The target was a flagellar hook-length control protein-like C-terminal domain-containing protein from Pseudomonadota.

Target sequence: MFMRGARVTFTNELMKNSVVSFMSQNTDLRNDMMLTFRVHLSDNALLLVQLFPSEGEAAEYDKGVAPLVEQIRDMGAKIDMLSGDSSHFKVAGDLRLNQLHGEAR

Starting nanobody, numbered sequentially along the chain: QVQLQESGGGLVQAGGSLRLSCVASGRIDSDVIMVWFRQAPGKERKFVAAIIEDKTDYAESVKGRFTISRDNAKNTVHLQMNSLKPEDTAVYYCHSFSLGGLLSYWGKGTQVTVSS

In silico complex, binder last:
Amino acid sequence: MFMRGARVTFTNELMKNSVVSFMSQNTDLRNDMMLTFRVHLSDNALLLVQLFPSEGEAAEYDKGVAPLVEQIRDMGAKIDMLSGDSSHFKVAGDLRLNQLHGEAR
Amino acid sequence: QVQLQESGGGLVQAGGSLRLSCVASGRIDSDVIMVWFRQAPGKERKFVAAIIEDKTDYAESVKGRFTISRDNAKNTVHLQMNSLKPEDTAVYYCHSFSLGGLLSYWGKGTQVTVSS
């Protein structure tokens, strides 16, 4: 399994919230992404976390979202990319997908 | 292609007011973020204010002094600037970003000069 992360600092909270909403509707769980969530570090900053089956699926996702990333940078956002193999991942025995925030039924 | 045209800049004394306008050549859809940026000589472009639908946000340095608003019937965004300071001197740029199309456009800018 391959872990992707990014620390993103936007110029303002409205831009952060709008981009997060767009990603939730359009880019989350694409390219066999297994899991995604965001940590809101401040009003205008977040840590994005994504889990893929392998580096190959993450690379295809990156190609697909390159236009979004380019526009976010043009608006003055700072993006620090993080990646690596995951070595330890546990799921609670009774965890269900409909317990996750933003799931549709 | 959308074109943006700013107007309303000029020279004003400290404590004065100006109202900037940004007119879009096409319809501004509900998923479009309209943003004012400013750039002082020799400095990086900085965020001033943003609006999408009825939601607004402001840089801390302008909160309480500047108000962004939108007139959808005229495809226009305004920036009301009150209690102007010499530090507000800059070229002010209008920017639009379409989330649905991943497209952005920049205006050519309008000069605001605040004299002490």

The structures here were computed rather than measured, so every effect on binding is a prediction.

The first round put leucine in place of the nanobody's Ile33, valine in place of both Ile52 and Thr56, and isoleucine in place of Phe97. Predicted binding was reduced. Phe97 in CDR3 had rested on target Gln71 and Met75, and Ile52 in CDR2 on target Leu14. Smaller side chains may have covered these less well, but the variant could not be placed reliably.

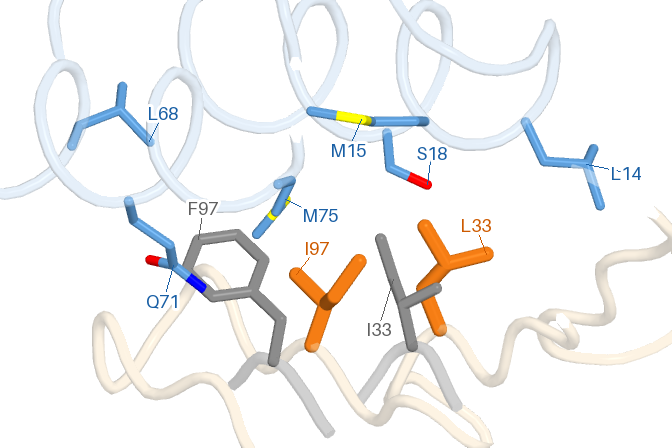
Isoleucine in place of Phe97 and leucine in place of Ile33 (old side chains gray, new orange), with target Leu14, Met15, Gln71 and Met75 in blue. In every panel, a dashed line is a polar contact in that particular model; the description keeps to bonds found in a majority of the models.

Arginine in place of Ile33, phenylalanine in place of Ile52, leucine in place of Asp57 and lysine in place of Ser104 scored below the starting design. Asp57 had hydrogen-bonded to the backbone of target Glu13 and Leu14, and Ser104 to target Gln71 and Asp74. The new contacts were uncertain, although a leucine side chain cannot make aspartate's bonds.

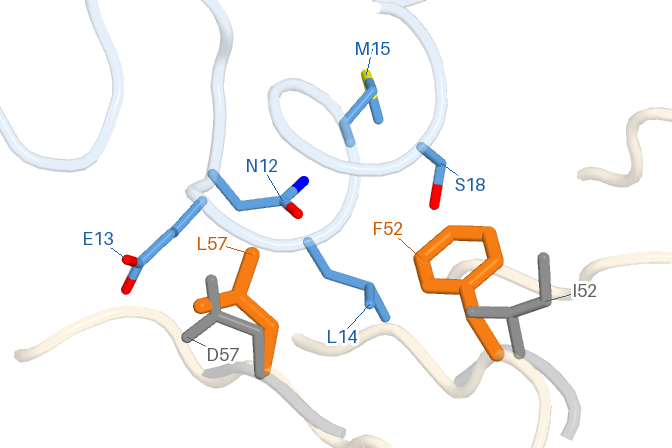
Leucine in place of Asp57 and phenylalanine in place of Ile52, overlaid on the earlier pose near target Glu13 and Leu14.

Valine in place of Ile33 with asparagine in place of Asp57 was predicted to diminish binding. Asparagine removed a negative charge near target Glu13, yet no dependable complex emerged. Perhaps the carboxylate's backbone bonds outweighed the repulsion, though the mutation at 33 could also have been responsible.

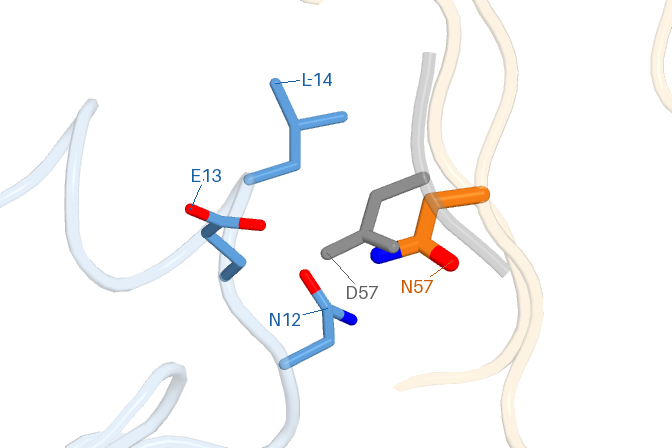
Asparagine in place of Asp57, beside target Asn12, Glu13 and Leu14.

In CDR3, alanine in place of Gly100 and glutamate in place of Ser104 were computed to be unfavorable. Gly100 had only grazed target Phe22. The new arrangement was unresolved, but glutamate could have traded serine's hydrogen bond to target Asp74 for repulsion.

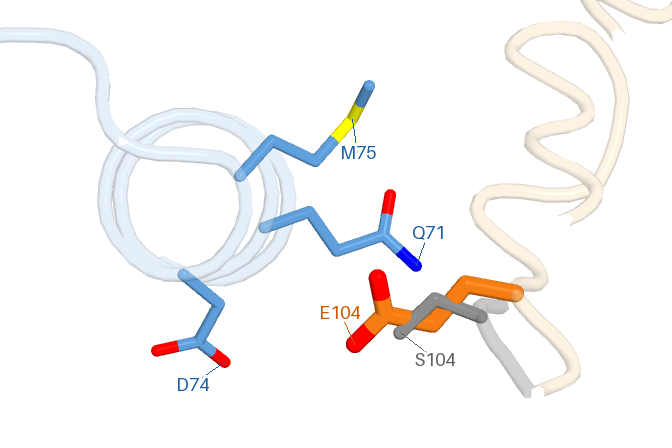
Glutamate in place of Ser104, with target Gln71, Asp74 and Met75.

Next came valine in place of Ala50, lysine in place of Ile51, tyrosine in place of Asp57 and valine in place of Leu99. Predicted binding fell, with no trustworthy model. Added bulk in CDR2 may have crowded target Leu14, while valine offered less reach than Leu99 toward target Ser18 and Phe22.

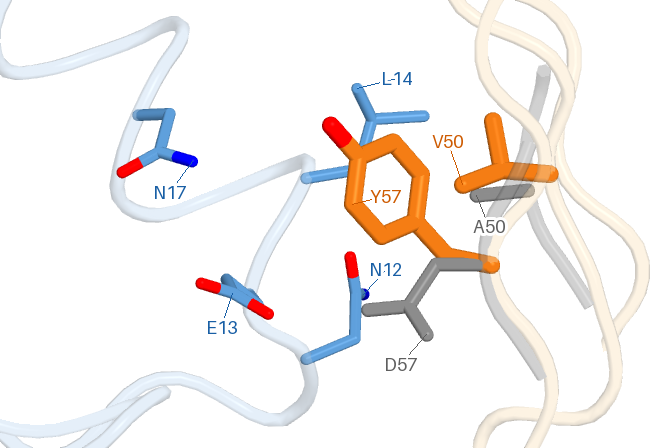
Tyrosine in place of Asp57 and valine in place of Ala50, overlaid on the earlier pose near target Asn12 and Leu14.

Serine in place of both Ala50 and Asp57, with arginine in place of Ile52, scored below the start. The geometry was uncertain, but arginine plausibly made a poorer partner than nonpolar isoleucine for target Leu14.

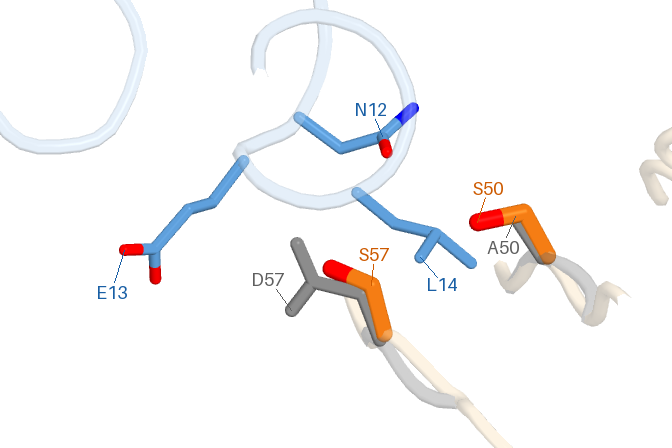
Serine in place of Asp57 and Ala50, overlaid on the earlier pose near target Asn12, Glu13 and Leu14.

Leucine in place of Ile52 and methionine in place of Asp57 reduced predicted binding. No convincing complex was obtained. Since position 52 stayed hydrophobic, losing aspartate's bonds to the target backbone seemed the likelier cause, although the two mutations were not separated.

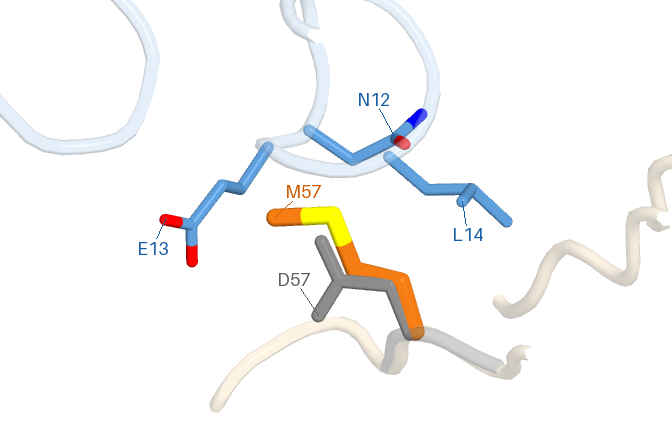
Methionine in place of Asp57, overlaid on the earlier pose near target Glu13 and Leu14.

Asparagine in place of Asp57, phenylalanine in place of His95 and aspartate in place of Phe97 were computed to be unfavorable. Both original rings had lain against target Met75. The variant's placement was unclear, but burying a carboxylate beside methionine would probably be costly.

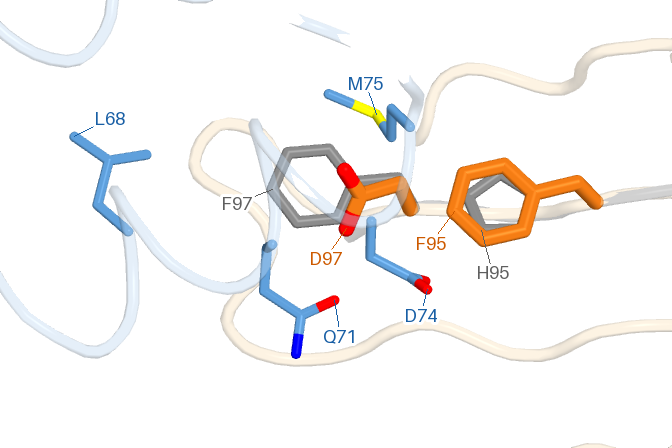
Aspartate in place of Phe97 and phenylalanine in place of His95, overlaid on the earlier pose near target Gln71 and Met75.

The ninth round put leucine in place of Ile33, arginine in place of Ile51 and valine in place of Leu102. Predicted binding improved, and this became the working design. In CDR1, Ile33 had merely brushed target Ser18, whereas Leu33 settled against target Leu14 and Met15, perhaps because leucine branches farther from the backbone. Arg51 remained marginal, and Val102 gave up packing on target Phe22, Pro67 and Leu68. Phe97 gained contact with target Ser18 and Val19, and Asp57 exchanged its bond to target Leu14 for packing. Leu33 was a plausible source of the gain but was not tested alone.

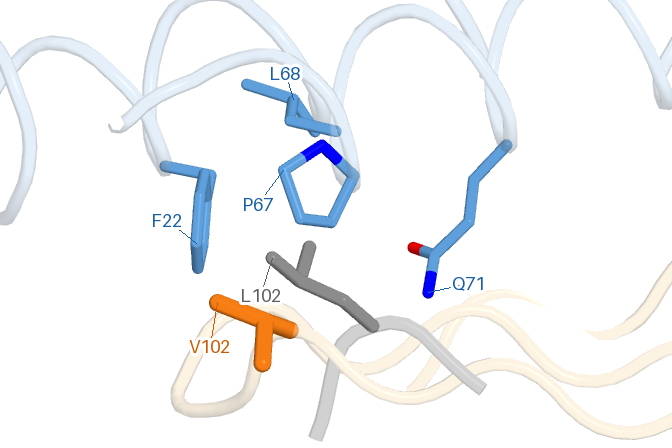
Valine in place of Leu102, with target Phe22, Pro67, Leu68 and Gln71.

Isoleucine in place of Leu33, leucine in place of Gly101, glutamate in place of Leu103 and glycine in place of Ser104 scored far below the working design. Of the four, only Leu33 had been closely engaged, so losing its fit against target Leu14 and Met15 was a reasonable suspicion, with no reliable model to confirm it.

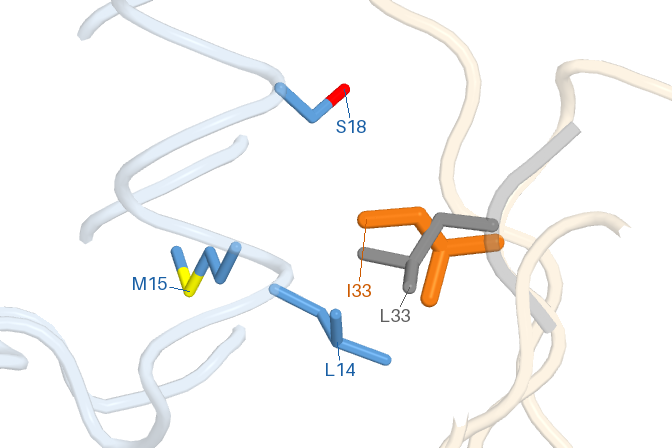
Isoleucine in place of Leu33, with target Leu14, Met15 and Ser18.

Threonine in place of Val32, methionine in place of Ile52, proline in place of Gly100 and glutamate in place of Leu103 were predicted to boost binding, and all were carried forward. Pro100 lay against target Phe22, which glycine had only skimmed, and may also have stiffened CDR3. Val102 reached target Leu68, while framework Arg45 gained a salt bridge to target Asp74 and a hydrogen bond to its backbone. Met52 touched the target more lightly than isoleucine had, and neither Thr32 nor Glu103 made lasting contact.

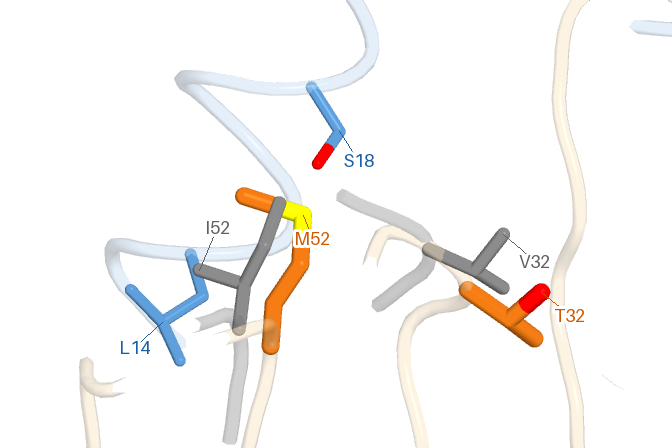
Methionine in place of Ile52 and threonine in place of Val32, with target Leu14 and Ser18.

Isoleucine in place of Arg51 and glycine in place of Glu53 left predicted binding essentially unchanged and were not kept. Either residue at 51 only grazed target Leu14, and position 53 made no consistent contact, which probably explained the tolerance.

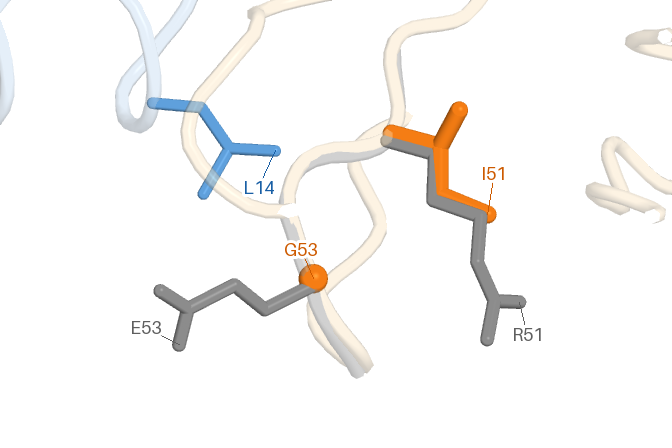
Isoleucine in place of Arg51 and glycine in place of Glu53, with target Leu14.

With tyrosine in place of both Thr56 and His95, and threonine in place of Ser104, predicted binding was greatly reduced. His95 had sat against target Met75, and Ser104 had hydrogen-bonded to target Gln71. All three replacements were larger and may have crowded the interface, though the model was too uncertain to show it.

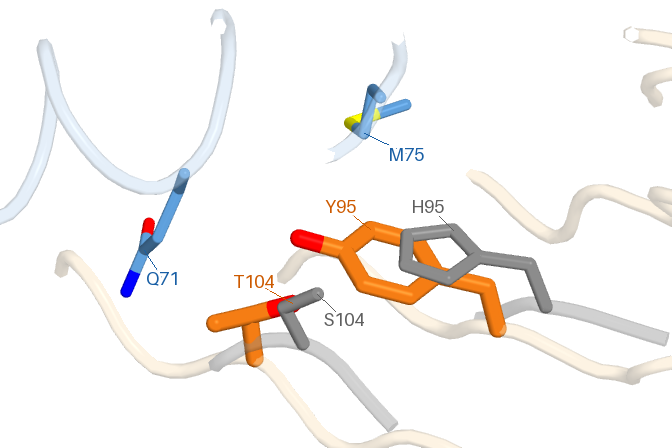
Tyrosine in place of His95 and threonine in place of Ser104, with target Gln71 and Met75.

Leucine in place of Gly101 and glycine in place of Ser104 greatly improved predicted binding, giving a new working design. Gly104 hydrogen-bonded to target Gln71 through its backbone, while position 101 still had no steady partner. Phe97 gained packing on target Gln71 as Val102 lost it, Asp57 recovered its bond to target Leu14, and Arg45 released target Asp74. Removing the serine side chain may have let CDR3 seat better, but these contacts did not fully explain so large a gain. Both mutations had appeared in the unfavorable tenth round, so their effect seemed to depend on the surrounding sequence.

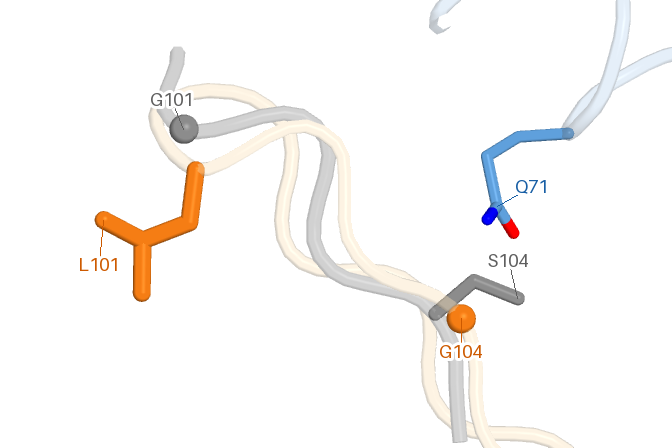
Glycine in place of Ser104 and leucine in place of Gly101, with target Gln71.

Isoleucine in place of Met52, leucine in place of Phe97 and leucine in place of Glu103 scored below the working design. Ile52 gained packing on target Leu14, and Leu103 on target Gln71. Leu97 kept target Gln71 and Met75 but no longer reached Leu68, suggesting that the aromatic ring's span mattered more than the added contacts.

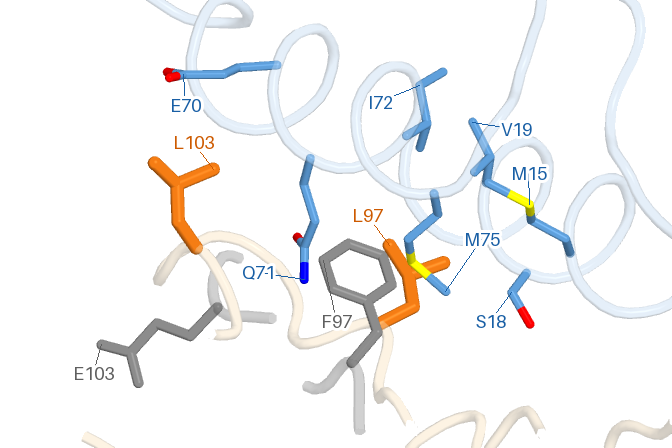
Leucine in place of Phe97 and Glu103, with target Val19, Gln71 and Met75.

Isoleucine in place of Leu33 and serine in place of Gly104 were computed to be strongly unfavorable. Ile33 held target Leu14 but lost Met15. Ser104 leaned on target Gln71 without the backbone hydrogen bond, and Asp57 lost its bond to target Leu14. This supported the value of Leu33 and Gly104 together, without showing which mattered more.

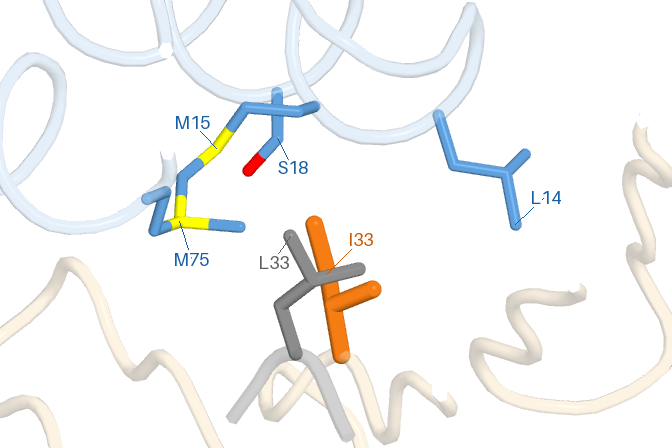
Isoleucine in place of Leu33, with target Leu14, Met15, Ser18 and Met75.

Phenylalanine in place of His95, tyrosine in place of Leu99 and methionine in place of Gly104 were predicted to diminish binding sharply. His95 had met target Met75, Leu99 had fitted against target Ser18, Val19 and Phe22, and Gly104 had bonded to target Gln71. No dependable pose emerged, possibly because these sites lacked room for larger residues.

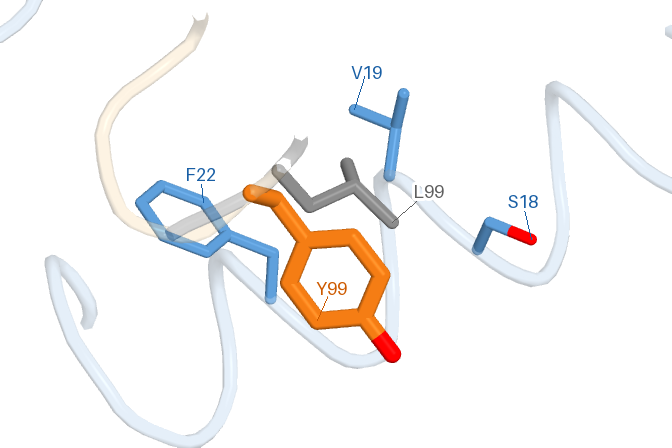
Tyrosine in place of Leu99, overlaid on the earlier pose near target Ser18, Val19 and Phe22.

The best design was the one from the fourteenth round. Its predicted binding was far above that of the start, with a moderately confident interface. It carried Thr32, Leu33, Arg51, Met52, Pro100, Leu101, Val102, Glu103 and Gly104.

Final sequence: QVQLQESGGGLVQAGGSLRLSCVASGRIDSDTLMVWFRQAPGKERKFVAARMEDKTDYAESVKGRFTISRDNAKNTVHLQMNSLKPEDTAVYYCHSFSLPLVEGYWGKGTQVTVSS

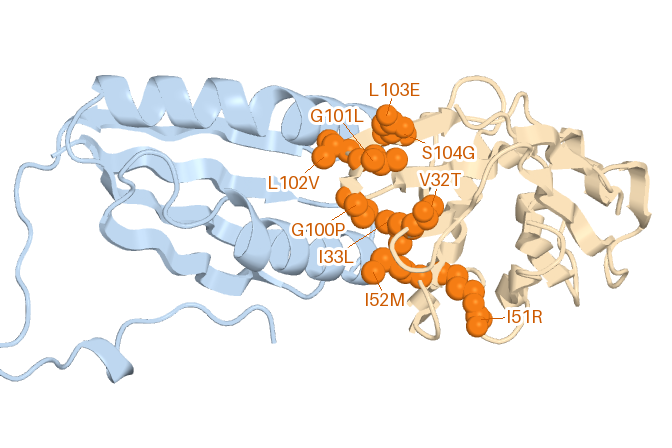
The final complex, with the target pale blue, the nanobody pale orange and the side chains that differ from the start as orange spheres.

The predictions favored a binder that covered the target's helices with well-fitted, mostly nonpolar side chains: leucine at 33 on target Leu14 and Met15, phenylalanine at 97 across target Leu68, Gln71 and Met75, and binder Leu99 and Val102 around target Phe22. Binder Phe37 and His95 also covered target Met75, while binder Phe47 lay on target Thr11 and Asn12. The favored polar anchors were Asp57 on the backbone of target Glu13 and Leu14, the Gly104 backbone on target Gln71, and Trp106 on target Asp74.

The predictions disfavored designs that replaced Asp57, returned isoleucine to 33, removed the ring at 97, altered Leu99, or added bulk at 95 or 104. Since mutations always came in groups, each of these preferences remained an inference.